# Editing a nanobody against an Intestinibacter DUF4180 protein

The target is a DUF4180 domain-containing protein from Intestinibacter, and the sequence used may be just one domain of it. The site combines a helical face with neighbouring loops and a short strand.

Target sequence: MNYCNLTISIEDETGVMDAICQCFEHKTKNLMIDDKYLSDEFFDLKTGLAGICMQKFISYGIKAAVVLNRYDRVNDRFYELILELNKRDDFKFFNTLVEAQNHFNLTH

Starting nanobody (VHH, 115 residues): EVQLVESGGGLVQTGDSLRLSCAASGSITNIVSEAWFRQAPGKQRELVARVFGDGTLRYADFAKVRFTISRDTAKQTVYLQMSSLRPEDTAVYYCAVHTLQGRYWGQGTQVTVSS

Backbone model:
């Protein structure tokens, strides 16, 4: 099980790039994200931050697993994005750390 | 297979209270939120109240004072306590569960409030 635990907040595009760099420093492309490291702006699709994050992660080959602990930021528009993303393997949302860990074990 | 079954609807008078129940027939995992929606004839379905997986609550403006959503996790049941009912509350009330993989809807229960 080889993944990096995100330890910095993604609050803007700089934070996105810092997260990518953290993965490379740990010599992995698998990024585990506790949702406390995702800003309120990430969950507000009007800011564009989620789109930037996903575009950059795809460009650098990062596979992300987000563990949701706080659900009130998942509005109807973001929920539709979750459903679309969870059909893919490169950026997925989970209710538990164990499920997210199992995802990384099954996809490599 | 999970089925959502609403109950507690009926005909009541203005000012009455009514409690709706929504029970799941099987185990539901990966819950994002549980909610009540309503649809009056000729109108779009609208949110009444939502409880998120972490227990946080959200109400539509018309429901904030008069309605209370609650959850009994052990029974896998969600309730809508409605008080001070008005004729404009007349609608079919639907239970919904949103999960990380998709949505479940109940068949609805009719609430009719006479003047």
């Amino acid at each position: 099980m080889n993944y990096c635990n995100l330890t910095i907040s993604i609050e803007d595009e700089t934070g996105v790039m810092d997260a990518i760099c953290q993965c490379f420093e740990h010599k992995t492309k698998n990024l585990m994200i506790d949702d406390k490291y995702l800003s309120d702006e990430f969950f507000d699709l009007k800011t564009g931050l989620a789109g930037i994050c996903m575009q950059k992660f795809i460009s650098y080959g990062i596979k992300a697993a987000v563990v949701l602990n706080r659900y009130d930021r998942v509005n109807d528009r973001f929920y539709e994005l979750i459903l679309e993303l969870n059909k893919r393997d490169d950026f997925k949302f989970f209710n538990t750390l164990v499920e997210a860990q199992n995802h990384f074990n099954l996809t490599h | 297979e999970v089925q959502l079954v609403e109950s507690g609807g009926g005909l009541v008078q203005t000012g009455d209270s009514l409690r709706l129940s929504c029970a799941a027939s099987g185990s539901i995992t990966n819950i994002v939120s549980e909610a009540w929606f309503r649809q009056a004839p000729g109108k779009q379905r609208e949110l009444v109240a939502r409880v998120f997986g972490d227990g946080t609550l959200r109400y539509a403006d018309f429901a904030k004072v008069r309605f209370t959503i609650s959850r009994d996790t052990a029974k896998q049941t969600v309730y809508l306590q409605m008080s001070s009912l008005r004729p404009e509350d007349t609608a079919v009330y639907y239970c919904a569960v949103h999960t990380l993989q998709g949505r479940y809807w109940g068949q609805g229960t009719q609430v009719t409030v006479s003047s």

Numbering runs sequentially along each chain rather than by an antibody scheme. All structures and binding outcomes here are computational estimates, and none has been measured.

Initially, the binder's CDR1 and CDR2 gather around target Y71, while CDR3 runs past Y79 to the strand at F93 and F94. Binder R50 and R103 form salt bridges with target D76 and E80, respectively. Each mutant is made from, and compared with, the baseline: the best design so far.

## 1. F52A

The predicted effect of F52A in CDR2 is strongly negative. The phenylalanine lies against target Y71 and D72, and without it the model cannot place the binder reliably. A methyl group presumably covers too little of that loop. F52 stays.

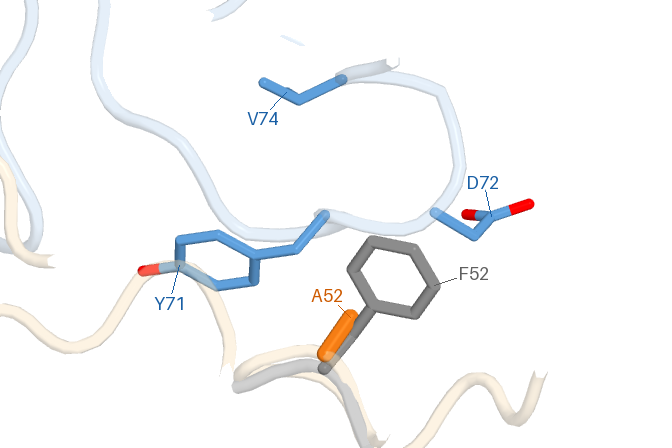
F52A, laid onto the earlier pose near target Y71, D72 and V74, with the old side chain gray, the new one orange and target residues blue. The close-ups each come from a single predicted structure, whose polar contacts are dashed; only those that persist from model to model count as bonds in the text.

## 2. L100V

L100V, in CDR3, brings a large predicted loss. Leucine rests on target F93 and F94 while its backbone hydrogen-bonds to N86; with valine, no dependable pose emerges. Valine is also hydrophobic, but is shorter and branches nearer the backbone, so it may fit poorly there.

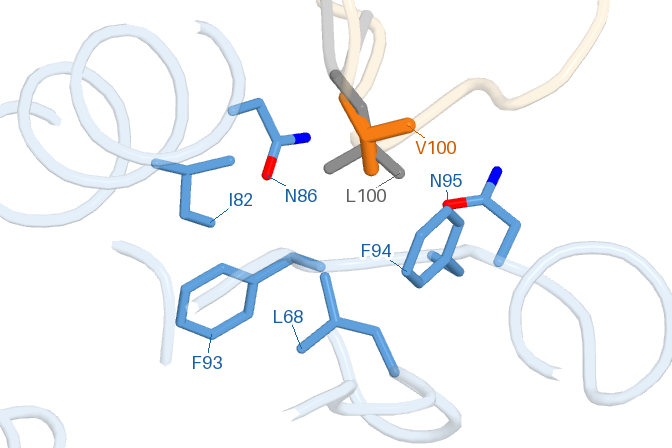
L100V beside target N86, F93 and F94.

## 3. G53W and L100S

Together, G53W in CDR2 and L100S in CDR3 are far inferior by the score. G53 only grazes target Y71, L100 supplies the packing on F93 and F94, and the mutant's placement is uncertain. Losing leucine could suffice, given the valine result, but the tryptophan's share is unknown. Neither edit is kept.

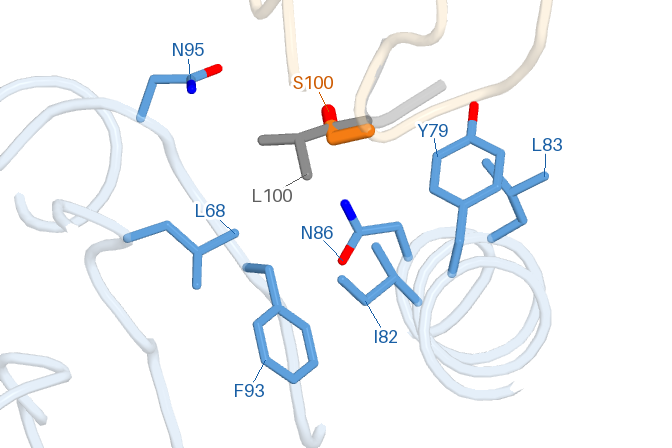
L100S, laid onto the earlier pose near target I82, N86 and F93.

## 4. G53L

G53L alone is predicted to be beneficial. Where glycine hardly reaches target Y71, leucine packs against both that residue and N95. It probably fills unused space, burying nonpolar surface beside the tyrosine. This mutant becomes the baseline.

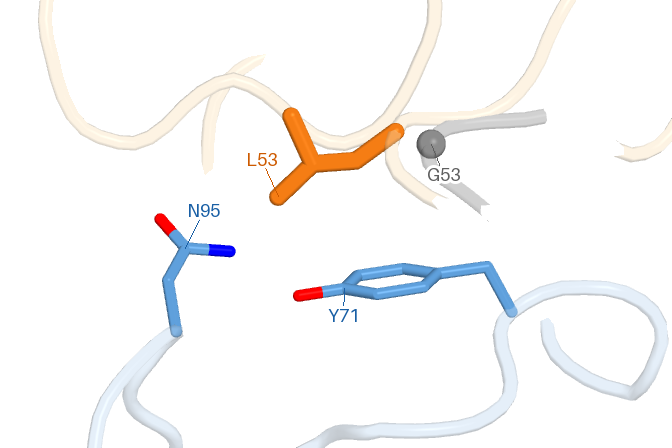
G53L with target Y71 and N95.

## 5. D54N

D54N in CDR2 is predicted to be neutral. Aspartate hydrogen-bonds to the backbone of target Y71 but sits near the similarly charged D72. Asparagine removes that charge, still leans on Y71 and bonds to the N69 backbone instead. The two arrangements seem comparable, and D54 remains.

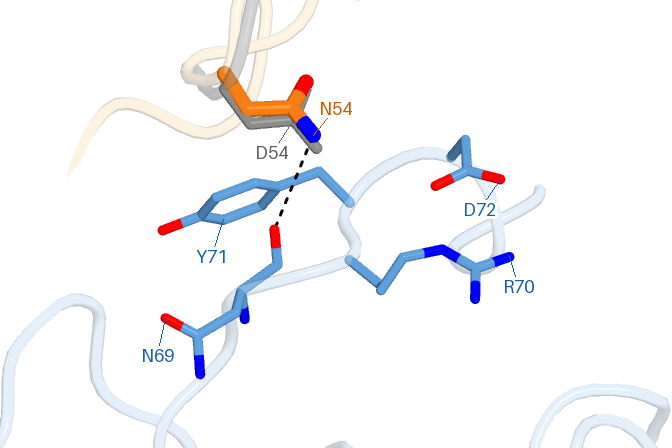
D54N near target N69, R70, Y71 and D72.

## 6. N30Y

With N30Y in CDR1, the score is essentially unchanged. A hydrogen bond to target E99 gives way to tyrosine packing on the same residue, apparently an even trade. The edit is not adopted.

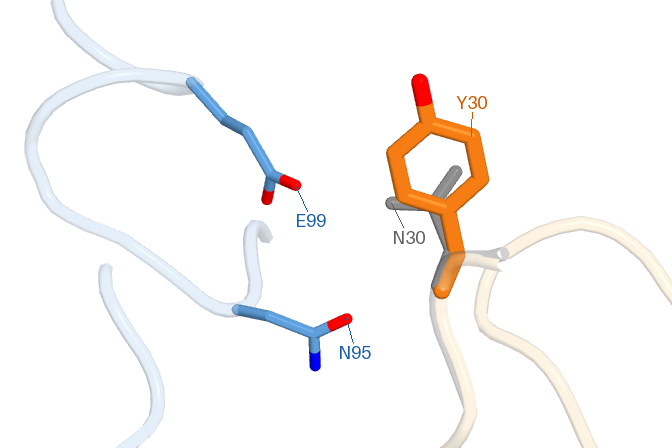
N30Y near target N95 and E99.

## 7. H98R

H98R in CDR3 yields a predicted gain. Histidine packs against target Y79; arginine does so too and adds a salt bridge to D76, while binder R50 loses its own bridge to that aspartate. The advantage may lie in one long side chain serving both the aromatic and the acidic residue. R98 joins the baseline.

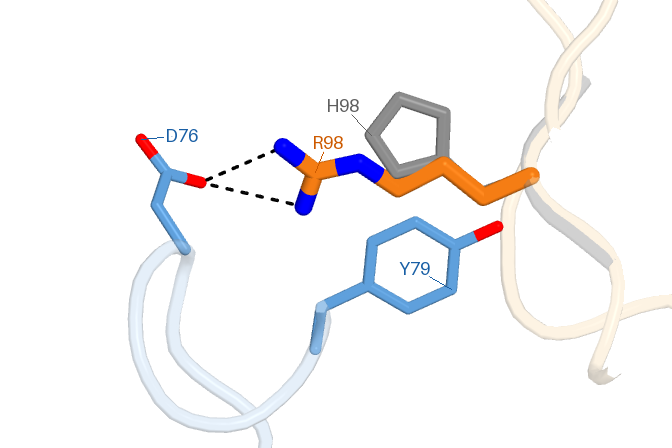
H98R with target D76 and Y79.

## 8. T99I and L100I

The CDR3 pair T99I and L100I is predicted to be severely deleterious. In the baseline, their backbones hydrogen-bond to target Y79 and N86, respectively, and L100 covers the two phenylalanines. The mutant has no trustworthy pose. Isoleucine branches early like valine, which might matter at position 100, but the edits cannot be separated. Both are dropped.

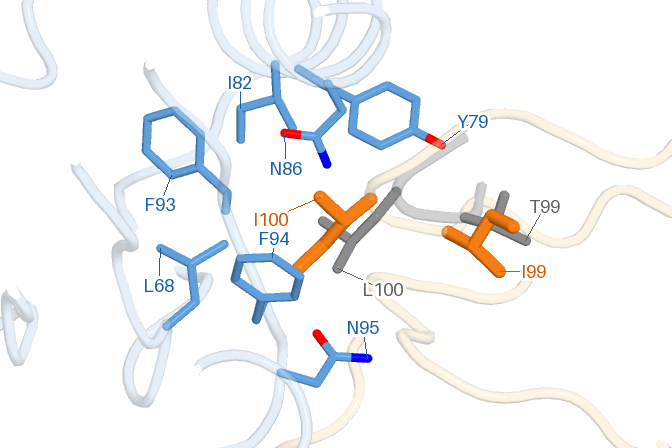
T99I and L100I near target Y79, N86, F93 and F94.

## 9. D54N

D54N, now on the baseline carrying R98, again has a negligible predicted effect. The hydrogen bond moves from the backbone of target Y71 to that of N69, as before. Relieving the charge near D72 seems to offer little net benefit, so aspartate stays.

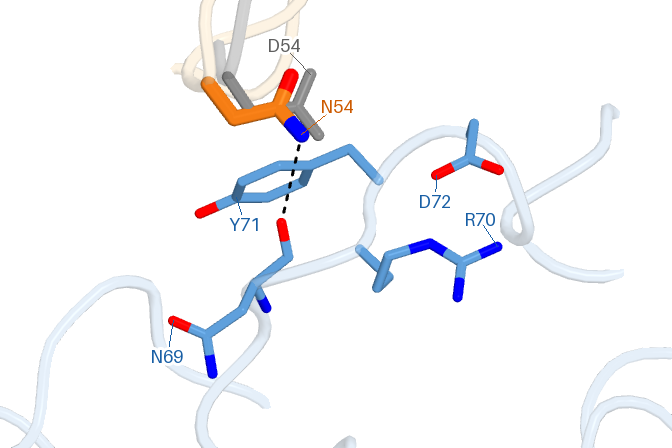
D54N beside the target loop from N69 to D72.

## 10. L100Y

L100Y is far inferior by the score. An aromatic ring might seem a natural partner for target F93 and F94, yet replacing the leucine that touches them leaves the binding pose unresolved. With both smaller and larger residues faring badly, shape is the likely constraint. Leucine is retained.

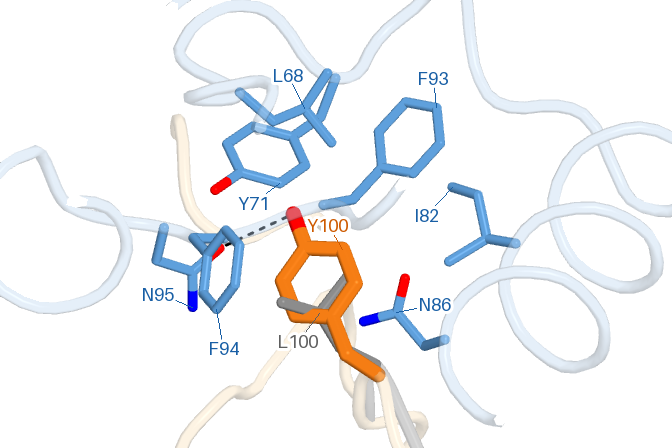
L100Y near target N86, F93 and F94.

## 11. N30G and R58K

The predicted effect of N30G in CDR1 with R58K in CDR2 is positive. Position 30 gives up its hydrogen bond to target E99 and merely brushes N95, while position 58 loses a marginal contact with D72. These contacts do not explain the gain, and neither edit can be credited alone. Both are carried forward.

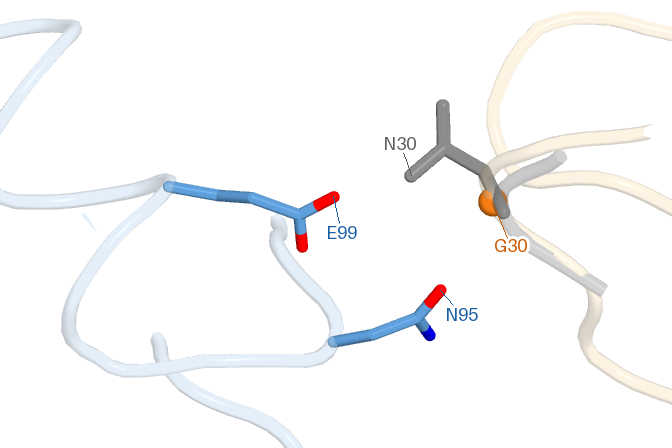
N30G near target N95 and E99.

## 12. T56V

T56V in CDR2 is superior by the score. Threonine scarcely meets target D72, whereas the similarly shaped valine packs against it. Elsewhere, binder V32 gains packing on Y71, F52 on D72 and R98 on D76. Swapping a hydroxyl for a methyl may let the whole interface settle more closely. V56 enters the baseline.

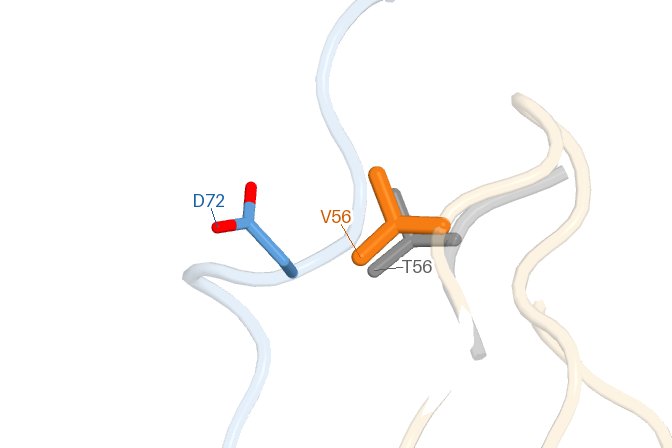
T56V with target D72.

## 13. G102A

G102A in CDR3 produces a large predicted loss. Its backbone hydrogen bond to target Y79 survives, but binder I31 loses its backbone bond to N95, V56 its packing on D72 and R98 its packing on D76. Meanwhile, binder G30, L53 and L100 gain contacts with N95. This suggests an unfavorable shift of the binder, and glycine is kept.

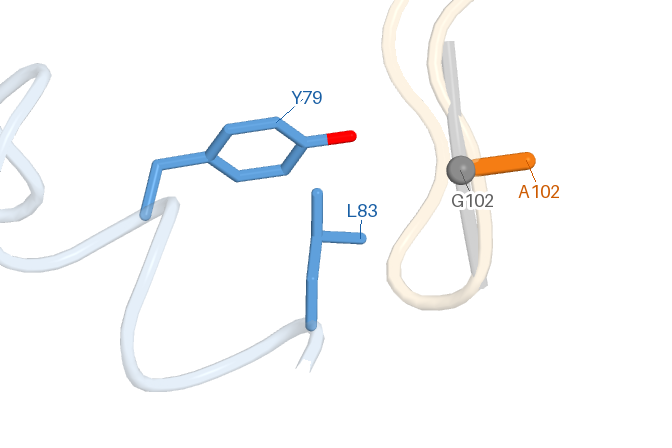
G102A near target Y79 and L83.

## 14. I31L

The CDR1 edit I31L is predicted to be neutral. Its hydrogen bond to target N95 comes from the backbone, which leucine supplies equally well. Binder V32 loses its packing on Y71 at little apparent cost. The baseline keeps isoleucine.

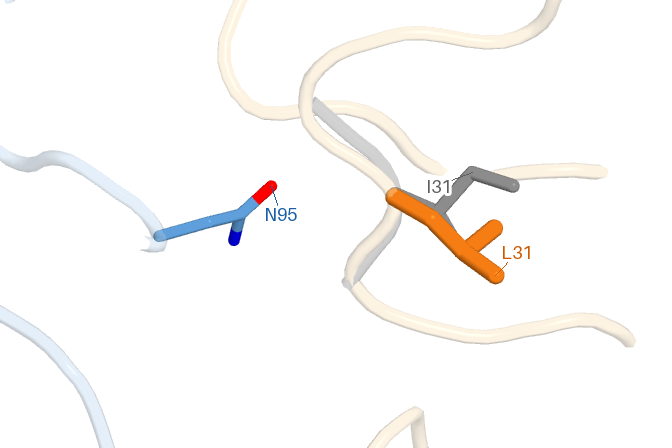
I31L with target N95.

## 15. L57T

L57T in CDR2 leaves the score about level. Neither residue contacts the target consistently, which probably explains why a smaller, more polar side chain matters so little. The baseline is unchanged.

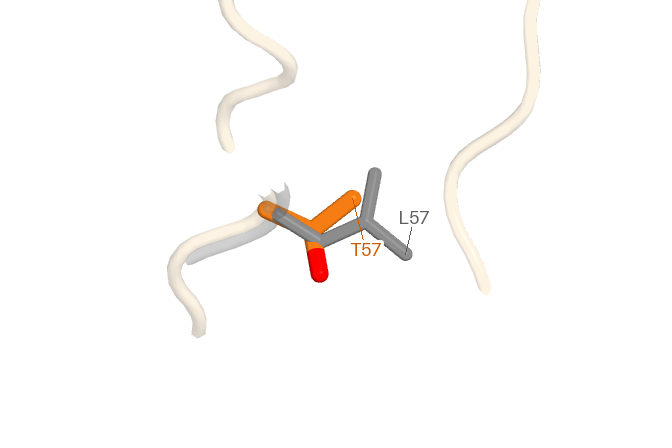
L57T, with no target residue close enough to be drawn.

## 16. I31L and G102A

Combining I31L and G102A has almost no predicted effect. Their backbone bonds to target N95 and Y79 both persist; binder G30 gains one to N95, and V32 loses its packing on Y71. The contacts that G102A alone disrupted are preserved, so alanine's cost appears to depend on context rather than on an unavoidable clash. Neither edit is adopted.

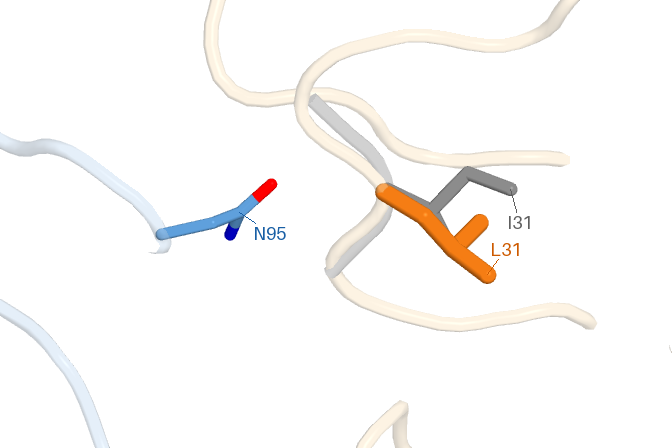
I31L in the double mutant, beside target N95.

## 17. L53F

L53F in CDR2 is predicted to be deleterious. Phenylalanine packs on target Y71 as leucine does, while binder G30 gains a backbone bond to N95 and D54 gains packing on R70. The contacts offer no clear cause, though a rigid ring may fit less comfortably. Leucine stays.

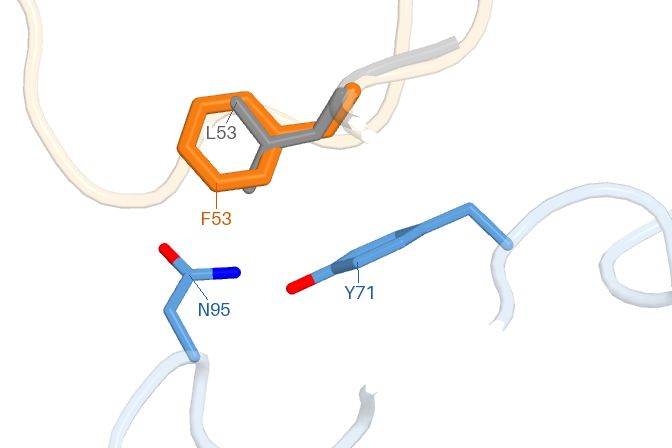
L53F near target Y71 and N95.

## 18. V32L

For V32L in CDR1, the predicted effect is strongly negative. Valine now packs on target Y71 and V74; leucine keeps Y71 but trades V74 for Y79. Binder V56 loses D72, while L53 and L100 pick up N95. As with G102A alone, the binder seems to shift, perhaps pushed by the longer side chain. Valine is retained.

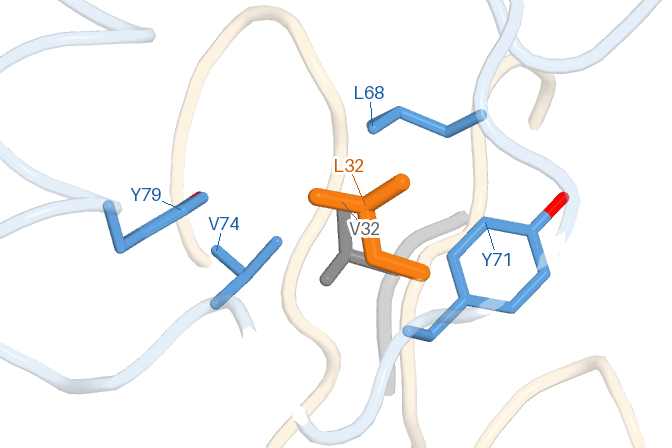
V32L among target L68, Y71, V74 and Y79.

## The resulting design

The best design is mutant 12, carrying N30G, G53L, T56V, R58K and H98R. It is far superior to the start by the score, and its interface is modelled with confidence.

Final sequence: EVQLVESGGGLVQTGDSLRLSCAASGSITGIVSEAWFRQAPGKQRELVARVFLDGVLKYADFAKVRFTISRDTAKQTVYLQMSSLRPEDTAVYYCAVRTLQGRYWGQGTQVTVSS

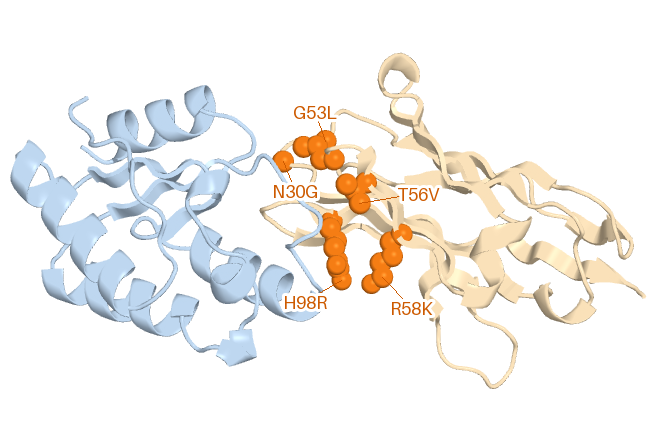
The final complex, with the target pale blue, the binder pale orange and side chains that differ from the start as orange spheres.

## What this target wants

Around target Y71, D72 and V74, the predictions favor closely fitted nonpolar side chains on the binder: valine at 32, phenylalanine at 52, leucine at 53 and valine at 56. Binder position 54 accepts aspartate or asparagine for hydrogen bonding to that loop's backbone.

Along the helix, they favor binder arginine at 98, spanning target D76 and Y79, with R103 pairing with E80 throughout the starting and final models. The backbones of binder T99 and G102 bond to Y79, and that of I31 to N95. Binder position 100 calls for leucine against target F93 and F94, with its backbone bonded to N86.

The changes to avoid, by these predictions, are trimming F52, replacing L100 and enlarging V32 or L53. Glycine is the safer choice at 102, while positions 30, 31 and 57 tolerate the substitutions tried.